The binding site on ZapA, a bacterial cell division protein, here from an unclassified Rhodococcus, poses a problem of mixed chemistry. A helical stretch sets acidic side chains next to hydrophobic ones, while the neighboring loops carry arginines. A binder has to accommodate both signs of charge and cover nonpolar surface without stranding a polar group.

Target sequence: MTDTTPVPLKVIAVNPPSLDDVDENGRYMVTLKLSRQVTAAEYHGVPAIARGMRAYASTLEIARTTLETVAETTRDIASLLATVEARGRKEDEHAALVARREEEAEHARTVEEERLRKFAEGIKFD

Starting binder, a 124-residue nanobody: QVQLQQSGGGLVQAGGSLRLSCAASGRTSSTSALGWFRQAPGKEREFVGGIRWRSGRITYADSVRGRFTISRDDAKATVYLQMNSLKPEDTAVYYCATPPPGLDIEDPEYFEIWGQGTQVTVSS

A model of the two together, with the target as the first chain:
């Protein structure tokens, strides 16, 4: 059994809103606790799918909403998070592959430079 | 991605009726609601009414309550706006739209998925 898979990104709690944040139309920001900290890819991925949402640290913010609206859309919020997680994982895997290939190319260049340096040292003019 | 295709509309005399349709196509698994909005010349876009798909909850703006009715056909992924007792002040371009999850259906500030719009003109 391998347990290297990150904790799934899920909502684990709903924070009560501050009354100081209620706007003139009765709307406010709802903050939700997440199961873990978001990755950089997830941080960027949430607002890319839903402009009125931000994810940072272990928090998901939903602007200009109500607790009633959030309660009516919990499954859709969970589905959005799953989508963002899946897309972020793919992006991270691609970035890691690219970084590894660049690292390997740099190493290969260093090895070849040393080979050429030694070869050049061996060339004699008499 | 979700696409909303509107149909219906046109010219009608005051007191008349029209039915607008909004059909969703594409991948719609994140869509939980559909709202109707209208924009008259020189005015801001305003909420008309909307429906939450899962709960079936329907909300109407005060200006249309009792005259407009929202219904749906789940098999066709279509929402209808039946407009009765139409008044000249109902003249506008009508749009359907779907909110991102967690957002209030009445507040279009962050909505990104909109139908193409259809003109409704009510002559006196």
């Amino acid at each position: 059994m391998t347990d290297t898979t990150p904790v799934p990104l899920k909502v684990i709690a709903v924070n009560p809103p501050s009354l100081d944040d209620v706007d003139e139309n009765g709307r406010y920001m709802v903050t939700l606790k997440l199961s873990r900290q978001v990755t950089a890819a997830e941080y960027h991925g949430v607002p890319a799918i839903a402009r009125g949402m931000r994810a940072y640290a272990s928090t998901l913010e939903i602007a200009r909403t109500t607790l009633e609206t959030v309660a009516e859309t919990t499954r859709d919020i969970a589905s959005l998070l799953a989508t963002v997680e899946a897309r972020g994982r793919k992006e991270d895997e691609h970035a890691a592959l690219v970084a590894r290939r660049e690292e390997e190319a740099e190493h290969a260049r260093t090895v070849e430079e040393e080979r050429l340096r030694k070869f050049a040292e061996g060339i004699k003019f008499d | 991605q979700v696409q909303l295709q509107q149909s219906g509309g046109g010219l009608v005399q005051a007191g008349g009726s029209l039915r607008l349709s909004c059909a969703a196509s594409g991948r719609t698994s994140s869509t939980s609601a559909l709202g109707w909005f209208r924009q008259a010349p020189g005015k801001e876009r305003e909420f008309v009414g909307g429906i939450r798909w899962r709960s079936g909850r329907i909300t109407y703006a005060d200006s249309v309550r009792g005259r407009f009715t929202i219904s749906r056909d789940d098999a066709k992924a279509t929402v209808y706006l039946q407009m009765n007792s139409l008044k000249p002040e109902d003249t506008a371009v009508y749009y359907c739209a779907t909110p991102p999850p967690g957002l209030d259906i009445e507040d279009p500030e962050y909505f990104e998925i909109w139908g193409q719009g259809t003109q409704v003109t009510v002559s006196s």

All binding outcomes here are judged from predicted structures of the interface, so neither structures nor outcomes are measured. Numbering runs sequentially along each chain and follows no antibody scheme. Every change is to the binder and is made on the parent, the best design so far.

## Design 1

Assume R52K + D104N were introduced. Is binding to the target predicted to drop?

Result: Yes, it is predicted to drop sharply. In the parent, R52 in CDR2 packs against target E72 and forms a salt bridge with it, while D104 in CDR3 pairs with target R27. Lysine keeps the positive charge with a smaller head group, and asparagine removes the negative one. The variant has no reliable pose, so the loss cannot be traced to either change.

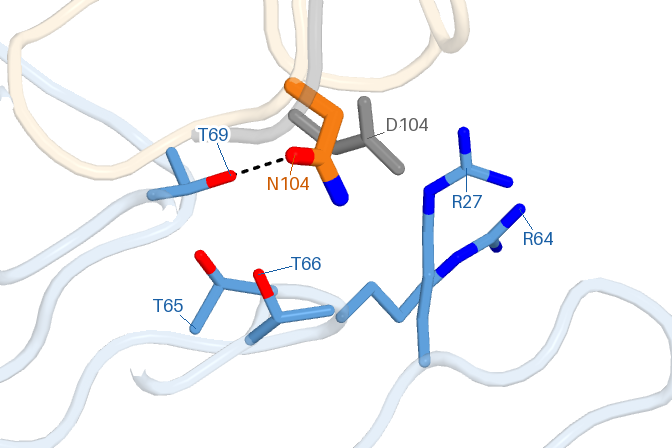
D104N near target R27, R64, T65 and T69, with the old side chain gray, the new one orange and target residues blue. Each close-up shows one of several predicted models, with close polar atoms joined by dashes; the text counts only contacts that most of the models share.

## Design 2

Is P100T + E112H worth making?

Result: Probably not; binding is predicted to fall steeply. In CDR3, P100 rests on target A50, and E112 lies against target R51 in a salt bridge. Threonine relaxes the backbone restraint of proline, and histidine puts a ring in place of a flexible chain. Either might unsettle the loop, but no dependable pose emerges to show how.

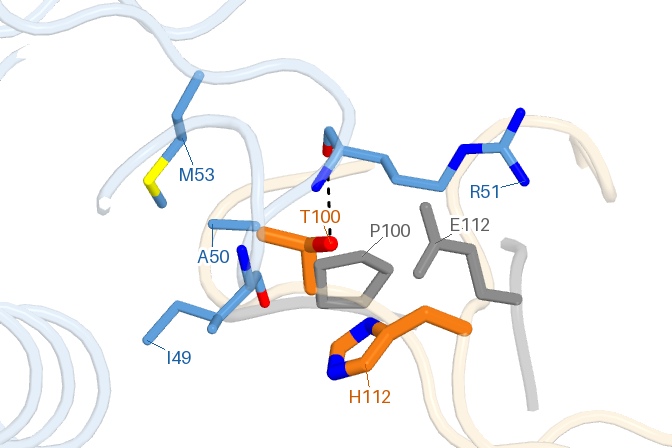
P100T + E112H beside target I49, A50, R51 and M53.

## Design 3

Should S29E + R57K be considered a gain-of-binding variant?

Result: No, the predicted effect is neutral. Position 29 in CDR1 makes no lasting target contact as serine or glutamate. In CDR2, K57 keeps the salt bridge that R57 makes with target E72, although binder R52 stops packing on that residue. Either basic side chain seems able to serve here.

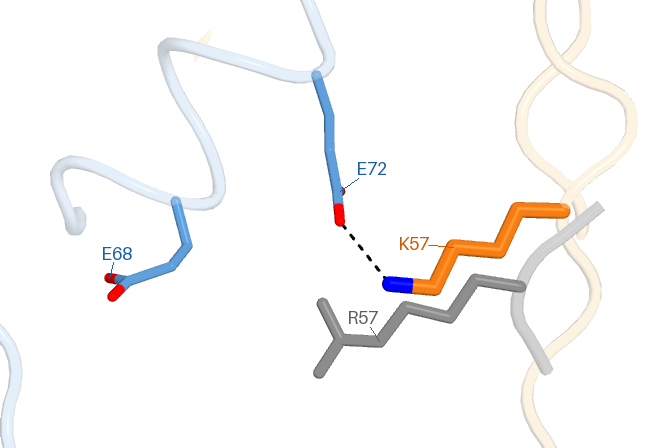
R57K with target E68 and E72.

## Design 4

Does R52K + L103T improve binding, or is it a liability?

Result: Neither; it is modelled as neutral. K52 still pairs with target E72, but the packing there is lost, as is the salt bridge from binder R57. In CDR3, L103 only grazes target G52, I62, A63, T65 and T69, and the smaller threonine brushes just T69, so there may be little to lose. Lysine at 52 is tolerated in this pairing, which suggests that it does not explain design 1 alone.

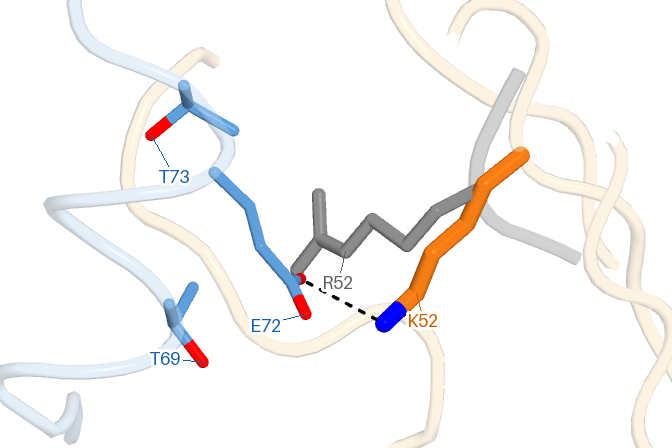
R52K with target T69, E72 and T73.

## Design 5

Were the binder to carry D107Q + Y110Q, how would it fare relative to the parent?

Result: Likely worse, by prediction. In the parent's CDR3, D107 packs on target R27 and forms a salt bridge with target R64, while the Y110 ring lies against target R51, G52 and R64. Glutamines offer neither the charge nor the flat aromatic face that suits an arginine-rich patch. That is a plausible cause, but the pose is uncertain and the changes cannot be separated.

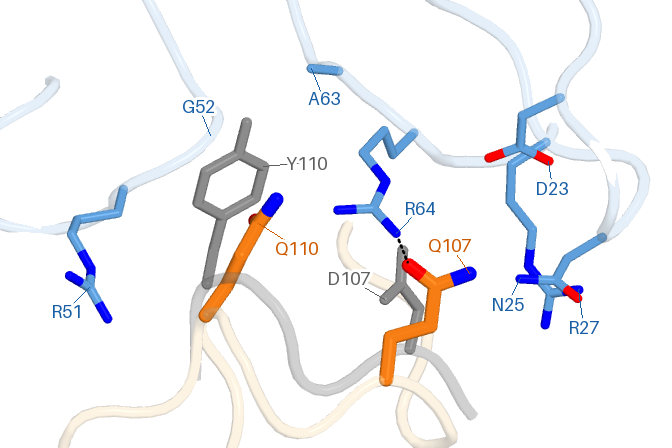
D107Q + Y110Q among target R27, R51, G52, A63 and R64.

## Design 6

Does the R57S + Y110F variant retain less affinity than the parent?

Result: No, its predicted affinity is about the same. S57 gives up the salt bridge and scarcely reaches target E72. F110 keeps the tyrosine's packing on target R51, G52 and R64 and adds A63. Unless the changes offset each other, both the charge at 57 and the hydroxyl at 110 appear dispensable.

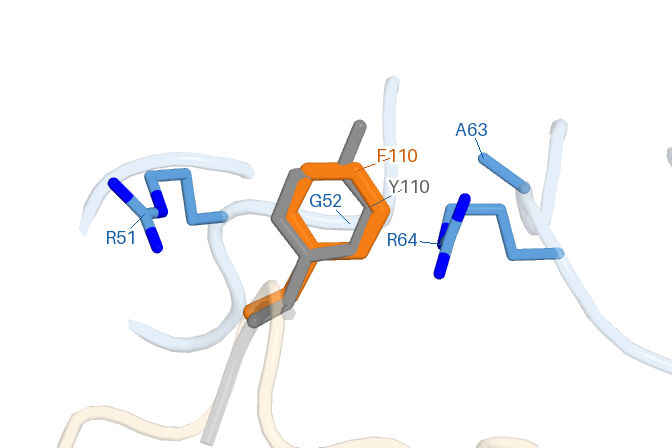
Y110F against target R51, G52, A63 and R64.

## Design 7

Assume G102V + L103T were introduced. Is binding predicted to drop?

Result: Yes, a drop is predicted, and the complex cannot be placed with confidence. The parent's G102 hydrogen-bonds through its backbone to target T65 and T73, an approach that may leave no room for a branched side chain. L103 touches the target only lightly, and L103T is tolerated in design 4. Suspicion therefore falls on the valine, though it is never tested alone.

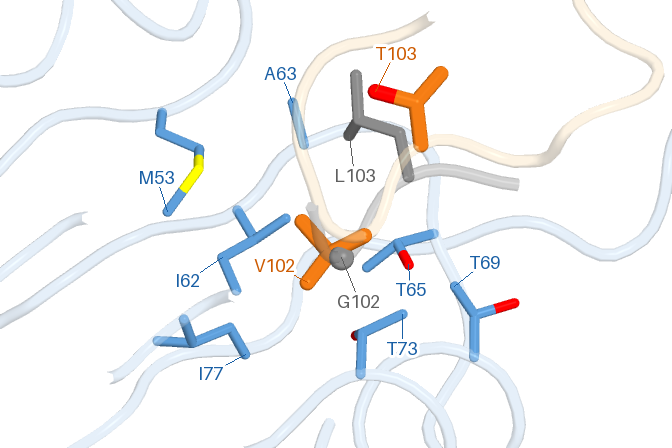
G102V + L103T near target I62, T65, T69, T73 and I77.

## Design 8

Is P101I + Y110R worth a try?

Result: Probably not; a large loss of binding is predicted, with no settled pose. In the parent, P101 in CDR3 sits against D76, I77 and L80 on the target helix. Isoleucine remains nonpolar but alters the shape and backbone restraint. Arginine at 110 replaces the ring with a positive charge where target R51 and R64 could repel it. Either change could be responsible.

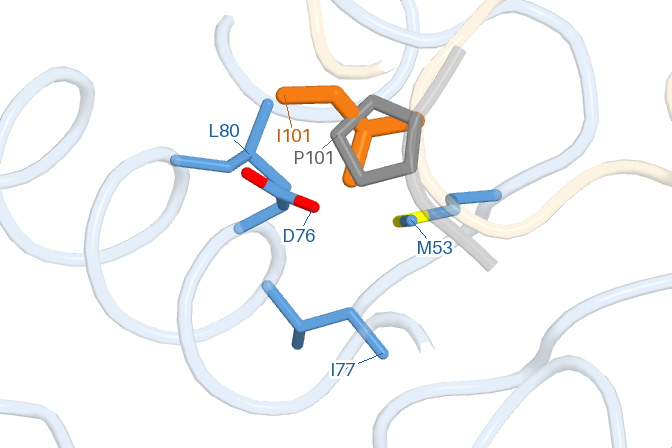
P101I beside target M53, D76, I77 and L80.

## Design 9

Should Y110F + E112G be considered a gain-of-binding variant?

Result: Yes, it is predicted to gain binding. F110 again covers target R51, G52 and R64 and extends to A63. G112 forfeits the salt bridge and is left with a faint touch on target R51. Elsewhere, binder S55 gains a hydrogen bond to target E72, and binder L103 packs on target I62.

Y110F brings no gain in design 6, so glycine may be letting the loop settle differently, but neither change is isolated. The salt bridge from 112 is apparently not required. Both changes are carried forward in the new parent.

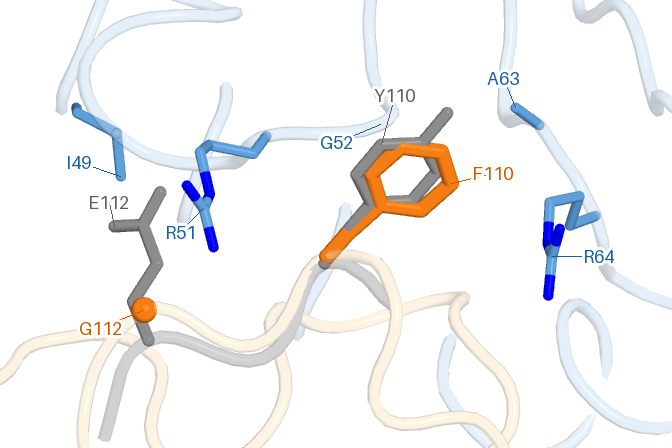
Y110F + E112G with target I49, R51, G52, A63 and R64.

## Design 10

Does R52Y + G102D improve binding, or is it a liability?

Result: It is predicted to be a severe liability. The parent's R52 packs on target E72 and T73 and pairs with the E72 charge, which tyrosine cannot do. Aspartate at 102 adds bulk and charge where the glycine backbone bonds to target T65 and T73. Crowding there would also fit design 7, but with no trustworthy pose and a second change, this remains an inference.

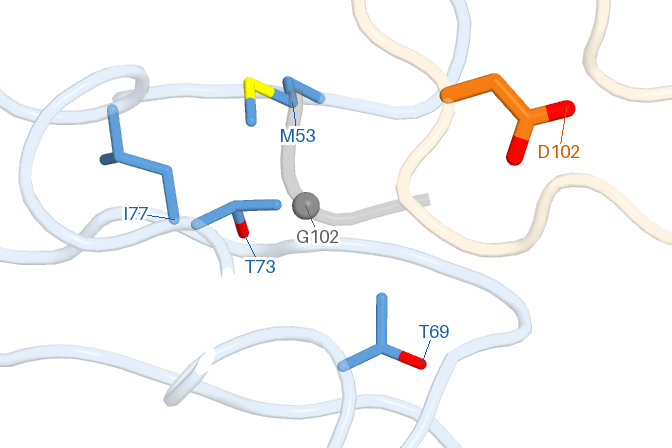
G102D, laid onto the parent's pose, with target M53, T69, T73 and I77.

## Design 11

Were the binder to carry P101N + D104N, how would it compare with the parent?

Result: It is expected to fare far worse, and no convincing pose is found. Asparagine at 101 puts a polar amide where proline packs on target D76, I77 and L80. The parent's D104 packs and pairs with target R27, and N104 lacks the charge for that pairing. Each position has now been changed in two steep losses, always with a partner, so the blame stays unresolved.

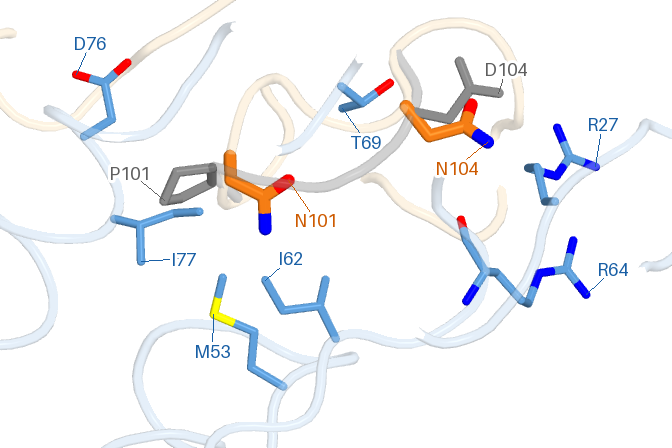
P101N + D104N, laid onto the parent's pose, with target R27, R64, D76 and I77.

## Design 12

Does the S29L + E109D variant retain less affinity than the parent?

Result: Yes, it is predicted to retain less. Position 29 stays clear of the target. In CDR3, E109 packs on target R64, whereas the shorter D109 forms a salt bridge with it and a backbone hydrogen bond to target R51. These contacts look favorable and do not explain the loss.

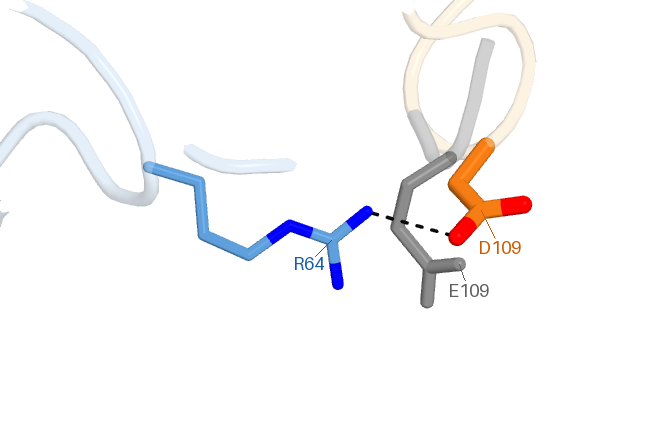
E109D next to target R64.

## Design 13

Assume T31I + G112Q were introduced. Is binding predicted to drop?

Result: No, it is predicted to rise. Position 31 in CDR1 has no steady target contact before or after. Where G112 hardly meets target R51, Q112 packs on it and hydrogen-bonds to its backbone, although binder L103 loses its packing on target I62. A long, neutral amide seems well suited to this loop, but an indirect contribution from I31 cannot be excluded. Both changes join the parent.

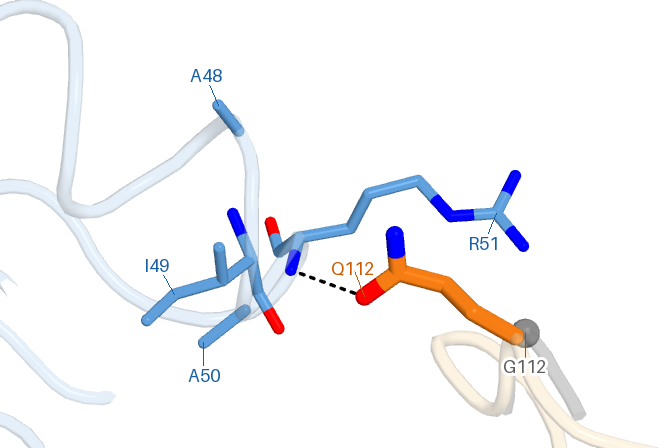
G112Q beside target A48, I49, A50 and R51.

## Design 14

Is P99L + F111Y worth making?

Result: Probably, yes. A large gain in binding is predicted. Neither CDR3 change adds a contact of its own: position 99 stays off the target, and 111 keeps its backbone hydrogen bond to target R51.

The differences lie with their neighbors. Binder L103 regains target I62, and binder E109 trades packing on target R64 for a salt bridge with it, plus a backbone hydrogen bond to target R51. Binder D107 loses its packing and salt bridge with target R27. The pair may reshape or support the loop, though the contacts alone do not account for so large a gain. Both changes are carried forward.

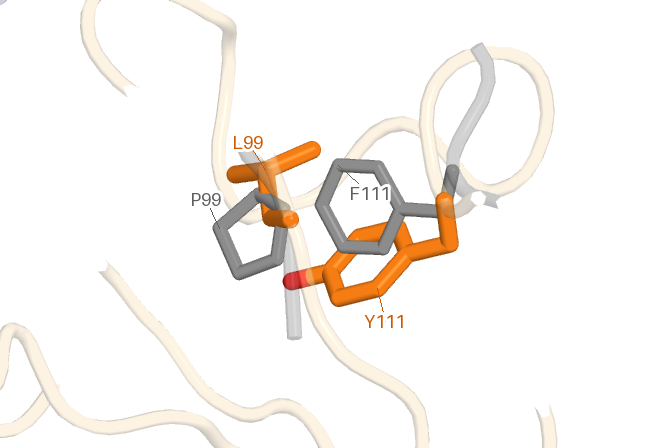
P99L + F111Y, with no target residue close enough to be drawn.

## Design 15

Should R57S + D104I be considered a gain-of-binding variant?

Result: No, predicted binding stays about level. S57 replaces packing and a salt bridge with a hydrogen bond to target E72. I104 exchanges its salt bridge to target R27 for packing on target R27, T65 and T69. Binder P101 also gains packing on target M53, binder F110 packs on target R51, and binder Q112 bonds to the backbone of target A48.

The new contacts may offset the lost ion pairs. Loss of charge at 104 is thus not a sufficient explanation for designs 1 and 11. The parent stands.

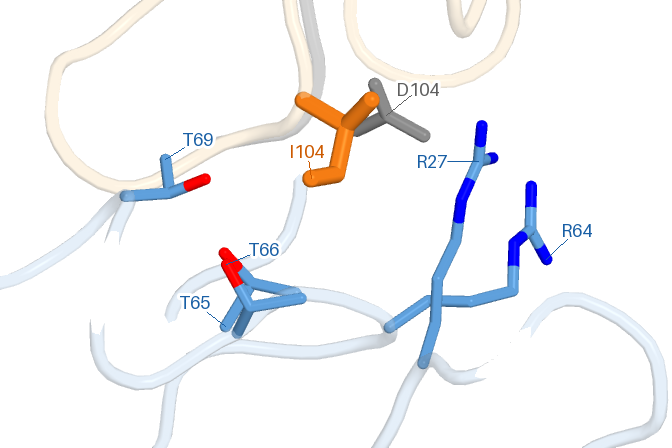
D104I among target R27, R64, T65, T66 and T69.

## What this target wants

The overall best is design 14, which differs from the start by T31I + P99L + Y110F + F111Y + E112Q. It is predicted to bind far better, with a confidently modelled interface.

Final sequence: QVQLQQSGGGLVQAGGSLRLSCAASGRTSSISALGWFRQAPGKEREFVGGIRWRSGRITYADSVRGRFTISRDDAKATVYLQMNSLKPEDTAVYYCATLPPGLDIEDPEFYQIWGQGTQVTVSS

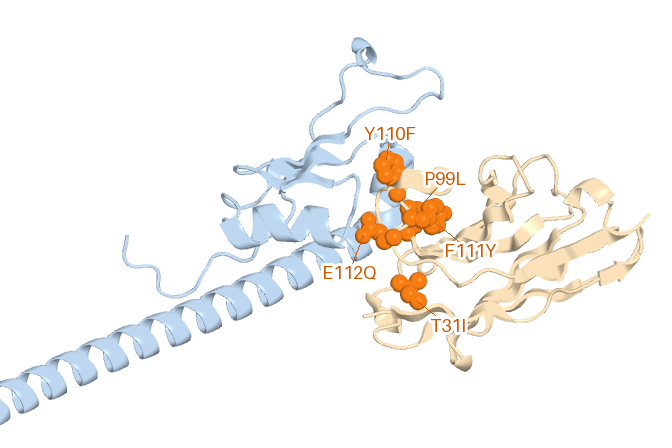
The whole final complex, with the target pale blue, the binder pale orange and the side chains that differ from the start as orange spheres.

The predictions favor a CDR3 that keeps P100 on target A50, P101 on target D76, I77 and L80, and G102 close against target T65 and T73. Every design that alters these residues loses predicted binding, though always alongside another change.

Against the target's arginine-bearing loops, they favor an aromatic ring at binder 110, acidic D107 and E109 facing target R64, and glutamine at 112 along target R51. Binder 104 can offer either aspartate for target R27 or, at least alongside R57S, isoleucine for packing. L99 and Y111 are favored as a pair, probably for their effect on the loop.

Along the target helix, binder S32 and R54 meet D76, while binder R52, S55 and R57 gather around E72. The predictions favor keeping 52 basic, whereas 57 accepts lysine or serine.

They argue against a side chain at 102, replacing either proline at 100 or 101, and glutamine or arginine at 110. D104N and E109D also warrant caution, since they appear only in designs predicted to lose binding. A salt bridge gained or lost is, by itself, a poor guide to the predicted outcome at this site.